Side-chain replacements in a minibinder against an Imm33 domain-containing protein

The site on this target, an Imm33 domain-containing immunity protein from Actinomycetes, posed a problem of mixed chemistry. Its strands presented nonpolar side chains alongside charged ones, and nearby loops and a helical segment added further polar groups, so a binder had to accommodate both kinds of surface at once. All structures described here, and every gain, loss or lack of change in binding, were computed rather than measured.

Target sequence: MSQYVEFIPKAGAAMTTHNVLNGAGRIKWMLRVPPKAPADNGWRIFSEIDTSEYLADTNNFEIVDYNELCGMEPALIGIWDLPIGSDLQMVIDEDGKHIFDTPTGRKIPLEEQYIPPQFRQ

Starting minibinder, 94 residues: DKAERFLLRLIATWLELAKKFLEKAEKGEDIPEKELKDMARETLFVDLNIRQYARLVKRRGKEVSPRTKRIIEIVLKIIDRVLDVLYTLLAAKQ

Modelled complex:
């Protein structure tokens, strides 16, 4: 049974690809653009298999609830409040999932990542 | 420039959709929720491509041409109006 979990109060919606939603490709790139509407949080989420040709077709995109995406990929919780203009990549290794700033290659440390209210002390 | 041609073609196509959408909204036509969501997706897609094109040109050490820049400025204003109307109508269906 799949249940909605609200990890982030009022997180709004993001735009992602069908490859992400159907599990065909692992989430790889996350870009935060200026939000265009109250419900839009600005996050744009892409899979590792999304080619330039695939991304040139609007029919391959979907607007979805951000908390639903977080349920599919918990690493998206930690990036929630990173600033507009963020351009990130997720890398998975033996130690887990890591978030890197694409322009600099800097690893985003856990101390800079968002913690849902229910997990704060 | 292939990226510029793609963007301008996308904009031209979207402007036709935006015109038809705004005309329906002005007439008070009942627009199905699926059509509203599809239009929202199309509009956010154009906005994304505008921003990515600007970033690409900057990374190449160039500037967007004055003509294309003016087109983008106008289109961004139309995008804002379309999204305002769209989300007002979506809220009304809840």
């Amino acid at each position: 049974m799949s249940q909605y979990v609200e990890f982030i109060p009022k997180a709004g919606a993001a735009m992602t690809t069908h490859n992400v939603l159907n599990g065909a490709g692992r989430i790889k790139w996350m870009l935060r653009v200026p939000p265009k509407a109250p419900a839009d949080n600005g996050w744009r989420i892409f899979s590792e298999i999304d080619t330039s040709e695939y991304l040139a077709d609007t029919n391959n995109f979907e607007i979805v609830d951000y908390n639903e995406l977080c349920g599919m990929e918990p690493a998206l919780i930690g990036i929630w409040d990173l600033p507009i203009g963020s351009d990130l990549q997720m890398v998975i290794d033996e130690d887990g999932k890591h978030i890197f700033d694409t322009p600099t290659g800097r690893k985003i440390p856990l101390e800079e990542q968002y913690i849902p209210p229910q997990f704060r002390q | 420039d292939k990226a510029e041609r793609f963007l301008l073609r996308l904009i031209a196509t979207w402007l036709e959709l935006a015109k038809k959408f705004l005309e329906k909204a002005e007439k008070g036509e009942d627009i199905p929720e699926k059509e509203l969501k599809d239009m929202a997706r199309e509009t956010l897609f154009v906005d994304l491509n505008i921003r990515q094109y600007a970033r690409l040109v900057k990374r190449r050490g160039k500037e967007v041409s004055p003509r294309t820049k003016r087109i983008i400025e106008i289109v961004l204003k139309i995008i804002d109006r379309v999204l305002d109307v769209l989300y007002t109508l979506l809220a009304a269906k809840q």

In the starting model, binder helix 2 supplied most of the interface, lying across target Met15, Phe46, Phe61 and Ile63 and reaching the helical segment around target Thr58. Binder helix 3 met the target loop bearing Lys36 and Ala37, while Phe6 of binder helix 1 rested against target Ala56. Each variant was compared with the baseline, meaning the best design up to that point.

(1) Binder Leu44, in helix 2, was replaced with Asp. The leucine had lain against target Met15, Lys36 and Ile63. Predicted binding strength was far lower than for the baseline, and the replacement was dropped. The variant could not be placed reliably on the target, so its contacts were unknown. Aspartate probably offered too little hydrocarbon to cover Met15 and Ile63, while holding a charge close to them.

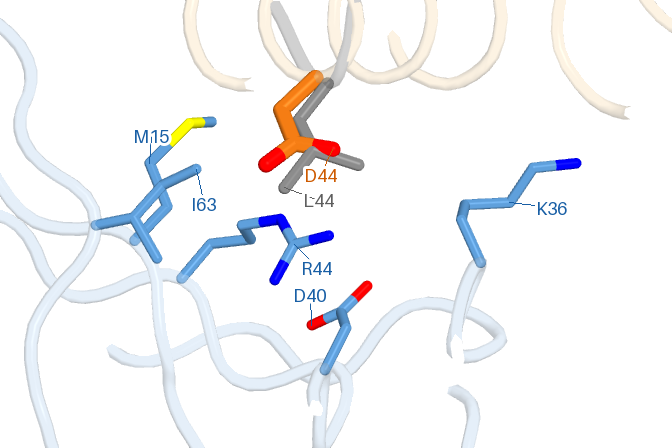
Binder Leu44 to Asp, overlaid on the earlier design's pose near target Met15, Lys36 and Ile63, with the old side chain gray, the new one orange and target residues blue. In every panel, a dashed line is a polar contact in that particular model; the text counts only contacts that most of the models share.

(2) Binder Glu42, which touched target Thr58 from helix 2, was replaced with His. The computed verdict was a roughly equivalent binder, and the baseline stood. Histidine leaned on the same threonine, suggesting that this contact did not require a negative charge.

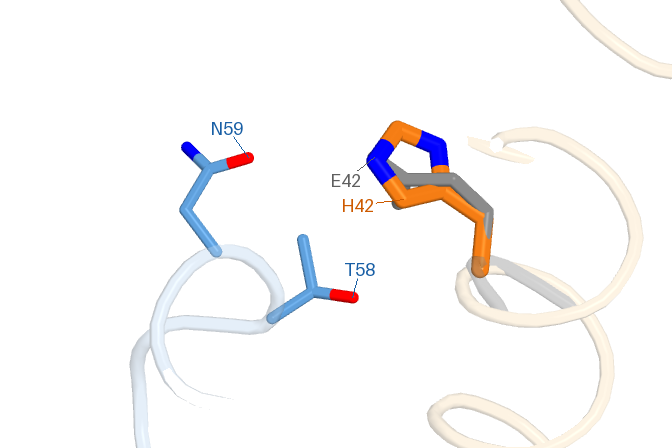
Binder Glu42 to His, with target Thr58 and Asn59.

(3) Binder Leu48, in helix 2, was replaced with Phe. The leucine had nestled among target Met15, Phe46 and Phe61. Once Phe was in the sequence, expected affinity was lower, so Leu stayed. No dependable model of the complex emerged. Although aromatic neighbours can suit phenylalanine, its broad, rigid ring may have fitted this space poorly.

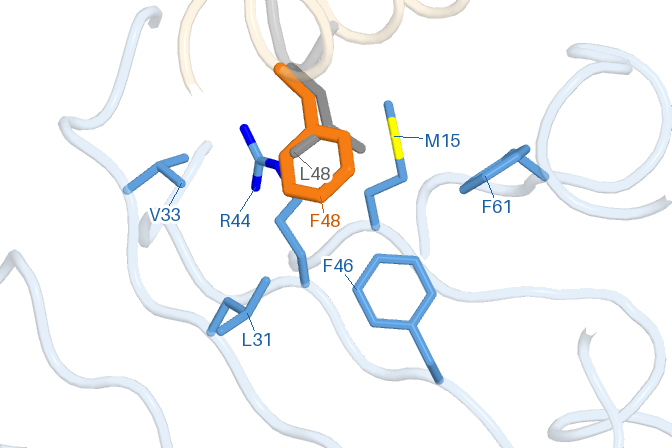
Binder Leu48 to Phe, with target Met15, Phe46 and Phe61.

(4) Binder Leu76, a helix 3 residue with no consistent target contact, was replaced with Asp. The prediction was that binding went up, and this variant became the baseline. Asp76 formed a salt bridge with target Lys36, while binder Asp47 lost its own bridge to that lysine. Since one bridge replaced another, the benefit may have come from a better placed carboxylate.

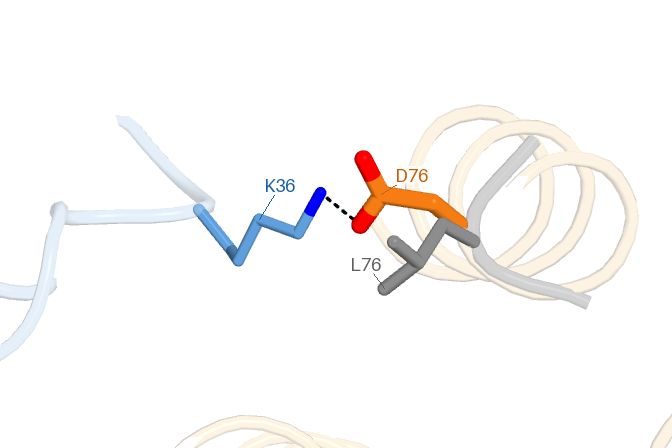
Binder Leu76 to Asp, with target Lys36.

(5) Binder Arg41, in helix 2, was replaced with Lys. The arginine had hydrogen-bonded to the backbone and side chain of target Thr58 and rested on target Phe61. Modelled engagement of the target waned, and Arg was retained. Lysine bonded instead to the backbone of target Phe61 and lay against Phe61 and Ile63, while binder Tyr87 gained contact with target Pro38. Charge alone appeared insufficient: the shorter side chain, lacking arginine's broad guanidinium group, no longer held Thr58.

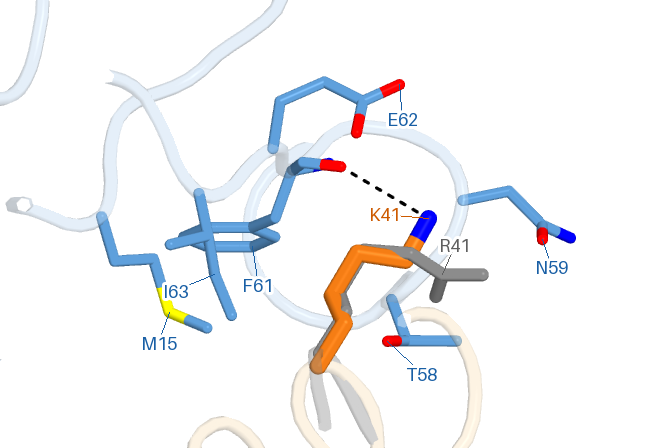
Binder Arg41 to Lys, with target Thr58, Phe61 and Ile63.

(6) Binder Arg51, in helix 2, was replaced with Tyr. The arginine had contacted target Val33 and Pro34, with its positive charge close to that of target Lys36. Predicted binding improved greatly over the baseline, and Tyr51 was carried forward with Asp76. Tyrosine kept both nonpolar contacts and also reached target Leu31. The gain probably combined relief of charge repulsion with the fit of a large ring against hydrophobic side chains.

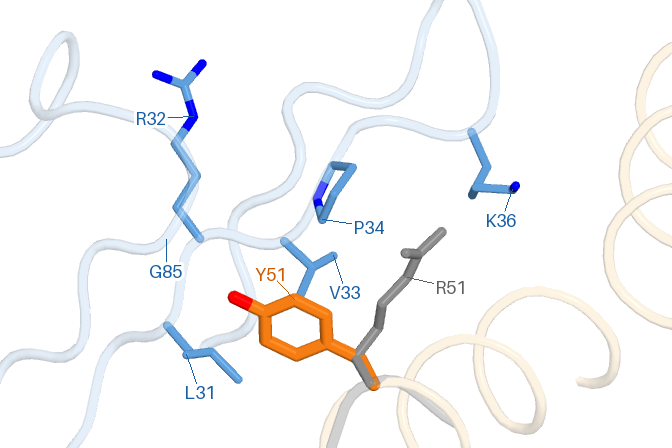
Binder Arg51 to Tyr, with target Leu31, Val33, Pro34 and Lys36.

(7) Binder Leu44, which in this baseline touched target Met15 and Ile63, was replaced with Ile. Computed binding strength was lower than for the baseline, which was kept. Isoleucine met the same two residues, but binder Glu42 lost a hydrogen bond to target Thr58 and binder Leu48 lost contact with target Met15. Branching next to the backbone may have altered how helix 2 sat on the target.

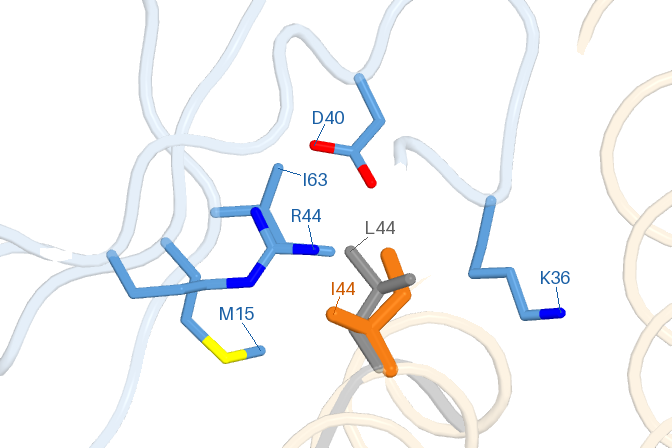
Binder Leu44 to Ile, with target Met15, Lys36 and Ile63.

(8) Binder Leu44, again starting from its contacts with target Met15 and Ile63, was replaced with Glu. The predicted verdict was a binder of about equal strength, so Leu remained. Glutamate preserved both contacts and formed a salt bridge with target Arg44, but approached the like charge of target Asp40. Binder Ile79 and Tyr87 gained contacts with target Lys36 and Pro38, respectively. With one more methylene than aspartate, glutamate could plausibly cover the nonpolar patch and carry its charge beyond it, where benefits and costs roughly cancelled.

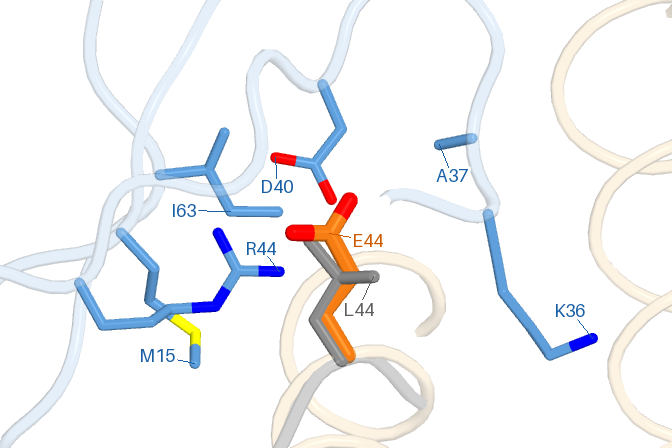
Binder Leu44 to Glu, with target Met15, Asp40, Arg44 and Ile63.

(9) Binder Gln52, which only grazed target Leu31 from helix 2, was replaced with Ile. With this replacement in the sequence, expected affinity was essentially unchanged, and the baseline stood. Isoleucine brushed target Trp29 and Leu31, probably too lightly for its added hydrophobicity to matter.

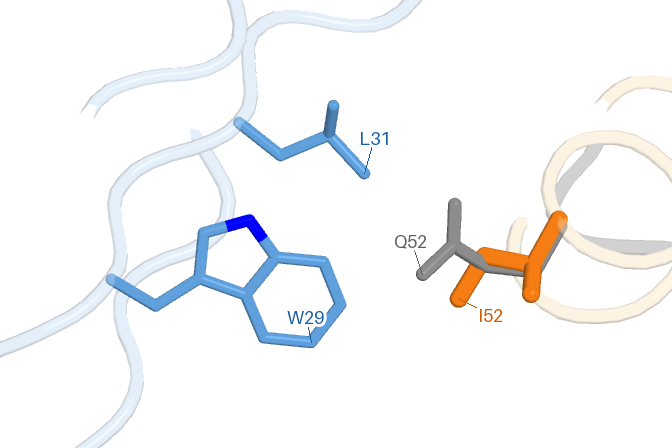
Binder Gln52 to Ile, with target Trp29 and Leu31.

(10) Binder Leu48, now seated against target Met15, Arg44, Phe46 and Phe61, was replaced with Met. The computed call was that binding stayed about flat, and Met was not adopted. Methionine kept these contacts except for Phe46, and binder Gln52 settled against target Leu31. A flexible nonpolar chain of similar volume could apparently adapt to this space more readily than phenylalanine had.

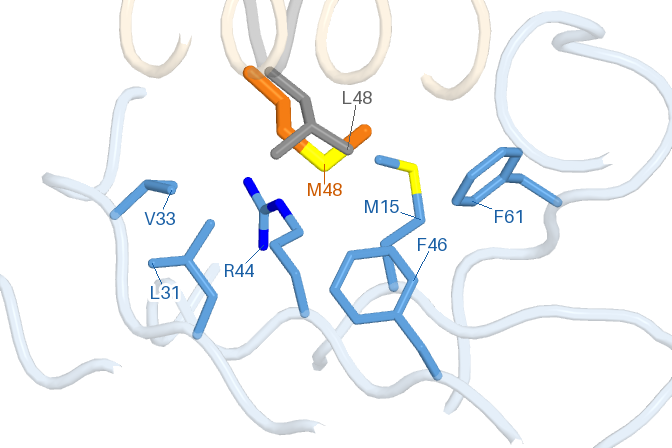
Binder Leu48 to Met, with target Met15, Arg44, Phe46 and Phe61.

(11) Binder Leu44, the partner of target Met15 and Ile63, was replaced with Lys. Predicted engagement of the target waned sharply, and Leu was kept. The bound arrangement was too uncertain to assign contacts. Lysine has a long hydrocarbon stem, so its contrast with glutamate suggested that the sign of the charge mattered, perhaps through repulsion by target Arg44 and Lys36.

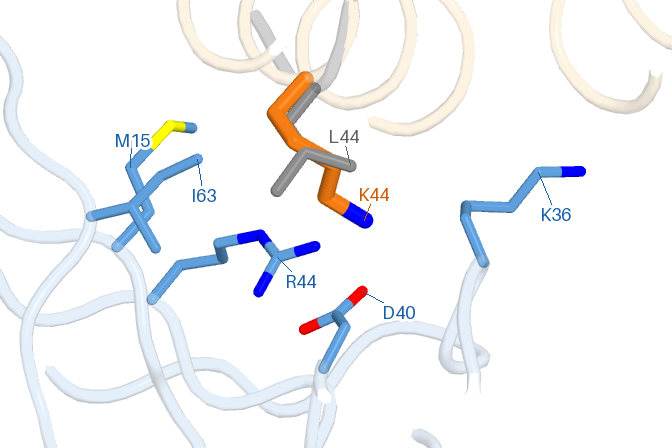
Binder Leu44 to Lys, overlaid on the earlier design's pose near target Met15, Lys36, Arg44 and Ile63.

(12) Binder Phe45, in helix 2, was replaced with Met. Its ring had lain against target Ala56, Asp57, Thr58 and Phe61. Modelled binding deteriorated severely versus the baseline, and the replacement was discarded. No trustworthy placement on the target was obtained. Methionine, although nonpolar, probably could not reproduce the flat, rigid surface that spanned these residues.

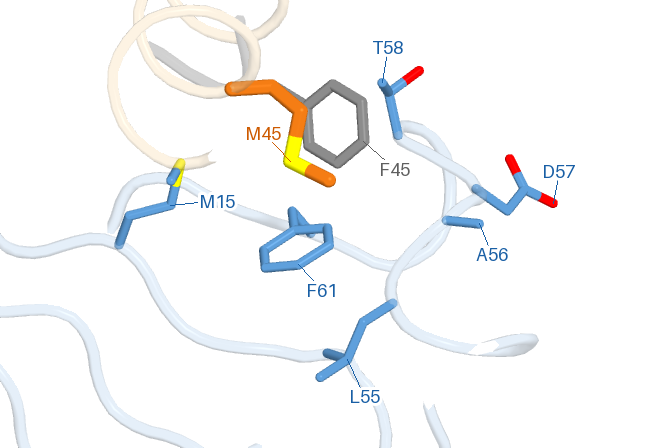
Binder Phe45 to Met, with target Ala56, Asp57, Thr58 and Phe61.

(13) Binder Glu42, which both touched and hydrogen-bonded to target Thr58, was replaced with Asp. Predicted binding strength was higher than for the baseline, and Asp42 joined Tyr51 and Asp76. Aspartate kept the hydrogen bond without otherwise resting on the threonine, and binder Arg41 now lay against that residue. The shorter side chain may have made the bond with less loss of flexibility, or left more room for the arginine.

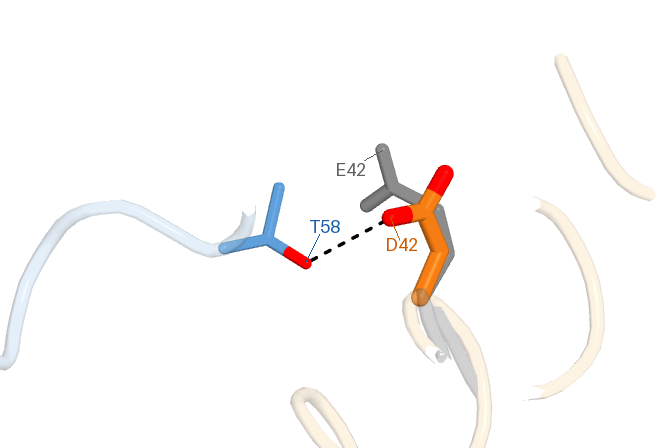
Binder Glu42 to Asp, with target Thr58.

(14) Binder Tyr51, which in this baseline covered target Val33 and Pro34, was replaced with His. The computed verdict was an impaired binder, and Tyr stayed. Histidine touched the same residues, so the contacts did not explain the loss. Its smaller, more polar ring may have covered them less effectively.

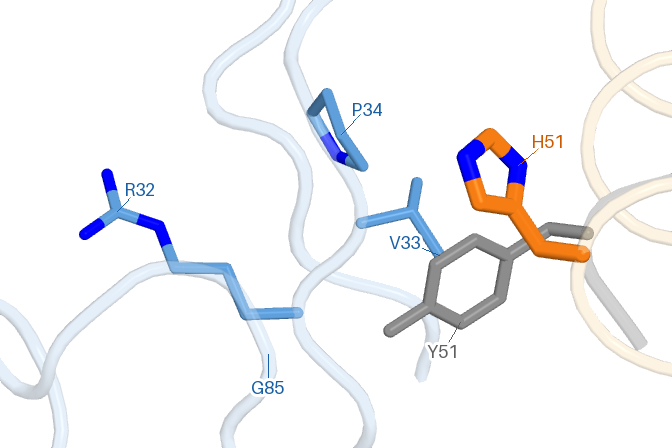
Binder Tyr51 to His, with target Arg32, Val33 and Pro34.

(15) Binder Arg41, now lying along target Thr58, Phe61 and Ile63, was replaced with His. Once His was in place, expected affinity was much lower, and the baseline was retained. Histidine contacted target Glu62 and Ile63 and hydrogen-bonded to the Ile63 backbone, while binder Leu48 lost contact with target Met15. The new bond apparently could not compensate for leaving Thr58 and Phe61 and loosening the nonpolar centre.

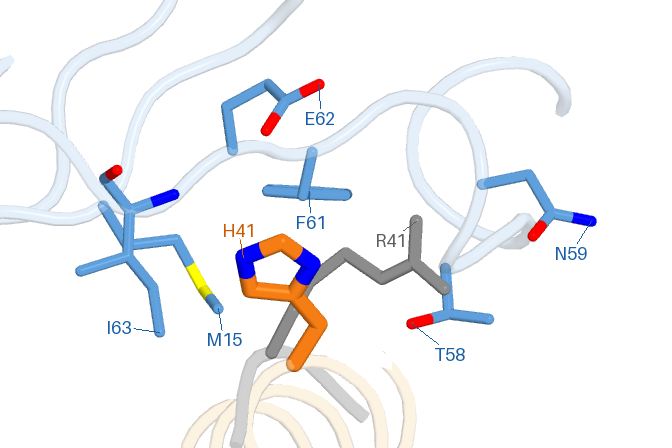
Binder Arg41 to His, with target Thr58, Phe61, Glu62 and Ile63.

(16) Binder Arg41, with the same contacts to target Thr58, Phe61 and Ile63, was replaced with Met. The prediction was that binding went down steeply, so Arg remained. Methionine touched target Phe61, Glu62 and Ile63 but not Thr58. Binder Arg55 and Tyr87 gained contacts with target Leu31 and Pro38, respectively, whereas binder Leu44 lost target Met15 and binder Asp76 lost its bridge to target Lys36. These scattered changes suggested that arginine helped to position the binder as a whole.

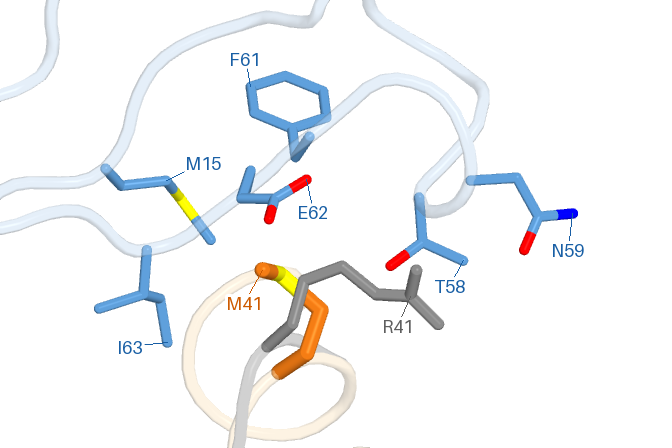
Binder Arg41 to Met, with target Thr58, Phe61, Glu62 and Ile63.

The best design was variant 13, which combined Glu42 to Asp, Arg51 to Tyr and Leu76 to Asp. It was predicted to bind far better than the starting design, and its interface was modelled with confidence.

Final sequence: DKAERFLLRLIATWLELAKKFLEKAEKGEDIPEKELKDMARDTLFVDLNIYQYARLVKRRGKEVSPRTKRIIEIVDKIIDRVLDVLYTLLAAKQ

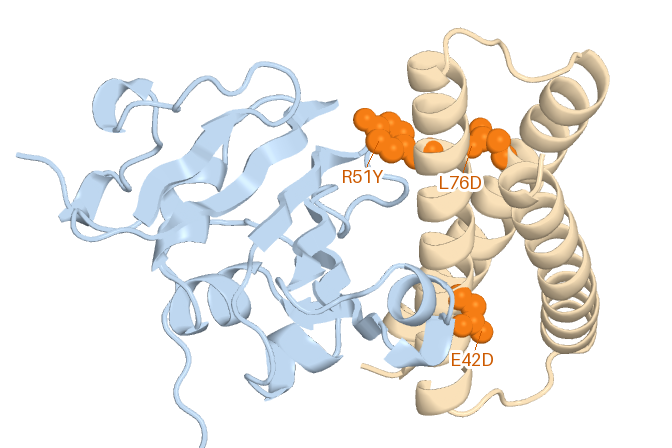
The whole final complex, with the target pale blue, the binder pale orange and the side chains that differ from the start as orange spheres.

Overall, the predictions favored an interface carried by binder helix 2 around a nonpolar centre. Binder position 45 was best served by Phe against target Ala56 to Thr58 and Phe61, and position 48 by Leu or Met near target Met15 and Phe61. Binder position 44 suited Leu, or Glu about equally, over target Met15 and Ile63. At one side, the models preferred binder Arg41 and the short hydrogen-bond acceptor Asp42 at target Thr58, a contact lost by every replacement of Arg41. At the other, they preferred the neutral ring of binder Tyr51 on target Val33 and Pro34, with binder Asp76 joining Asp80 to pair with target Lys36. Binder position 52 was indifferent to the one replacement tested.

Within the binder, the predictions argued against Asp, Lys or Ile at 44, Met at 45, Phe at 48, Arg or His at 51, and Lys, His or Met at 41. Several of these preserved charge or hydrophobicity, so the target appeared to select for side-chain length and shape as well as chemical class.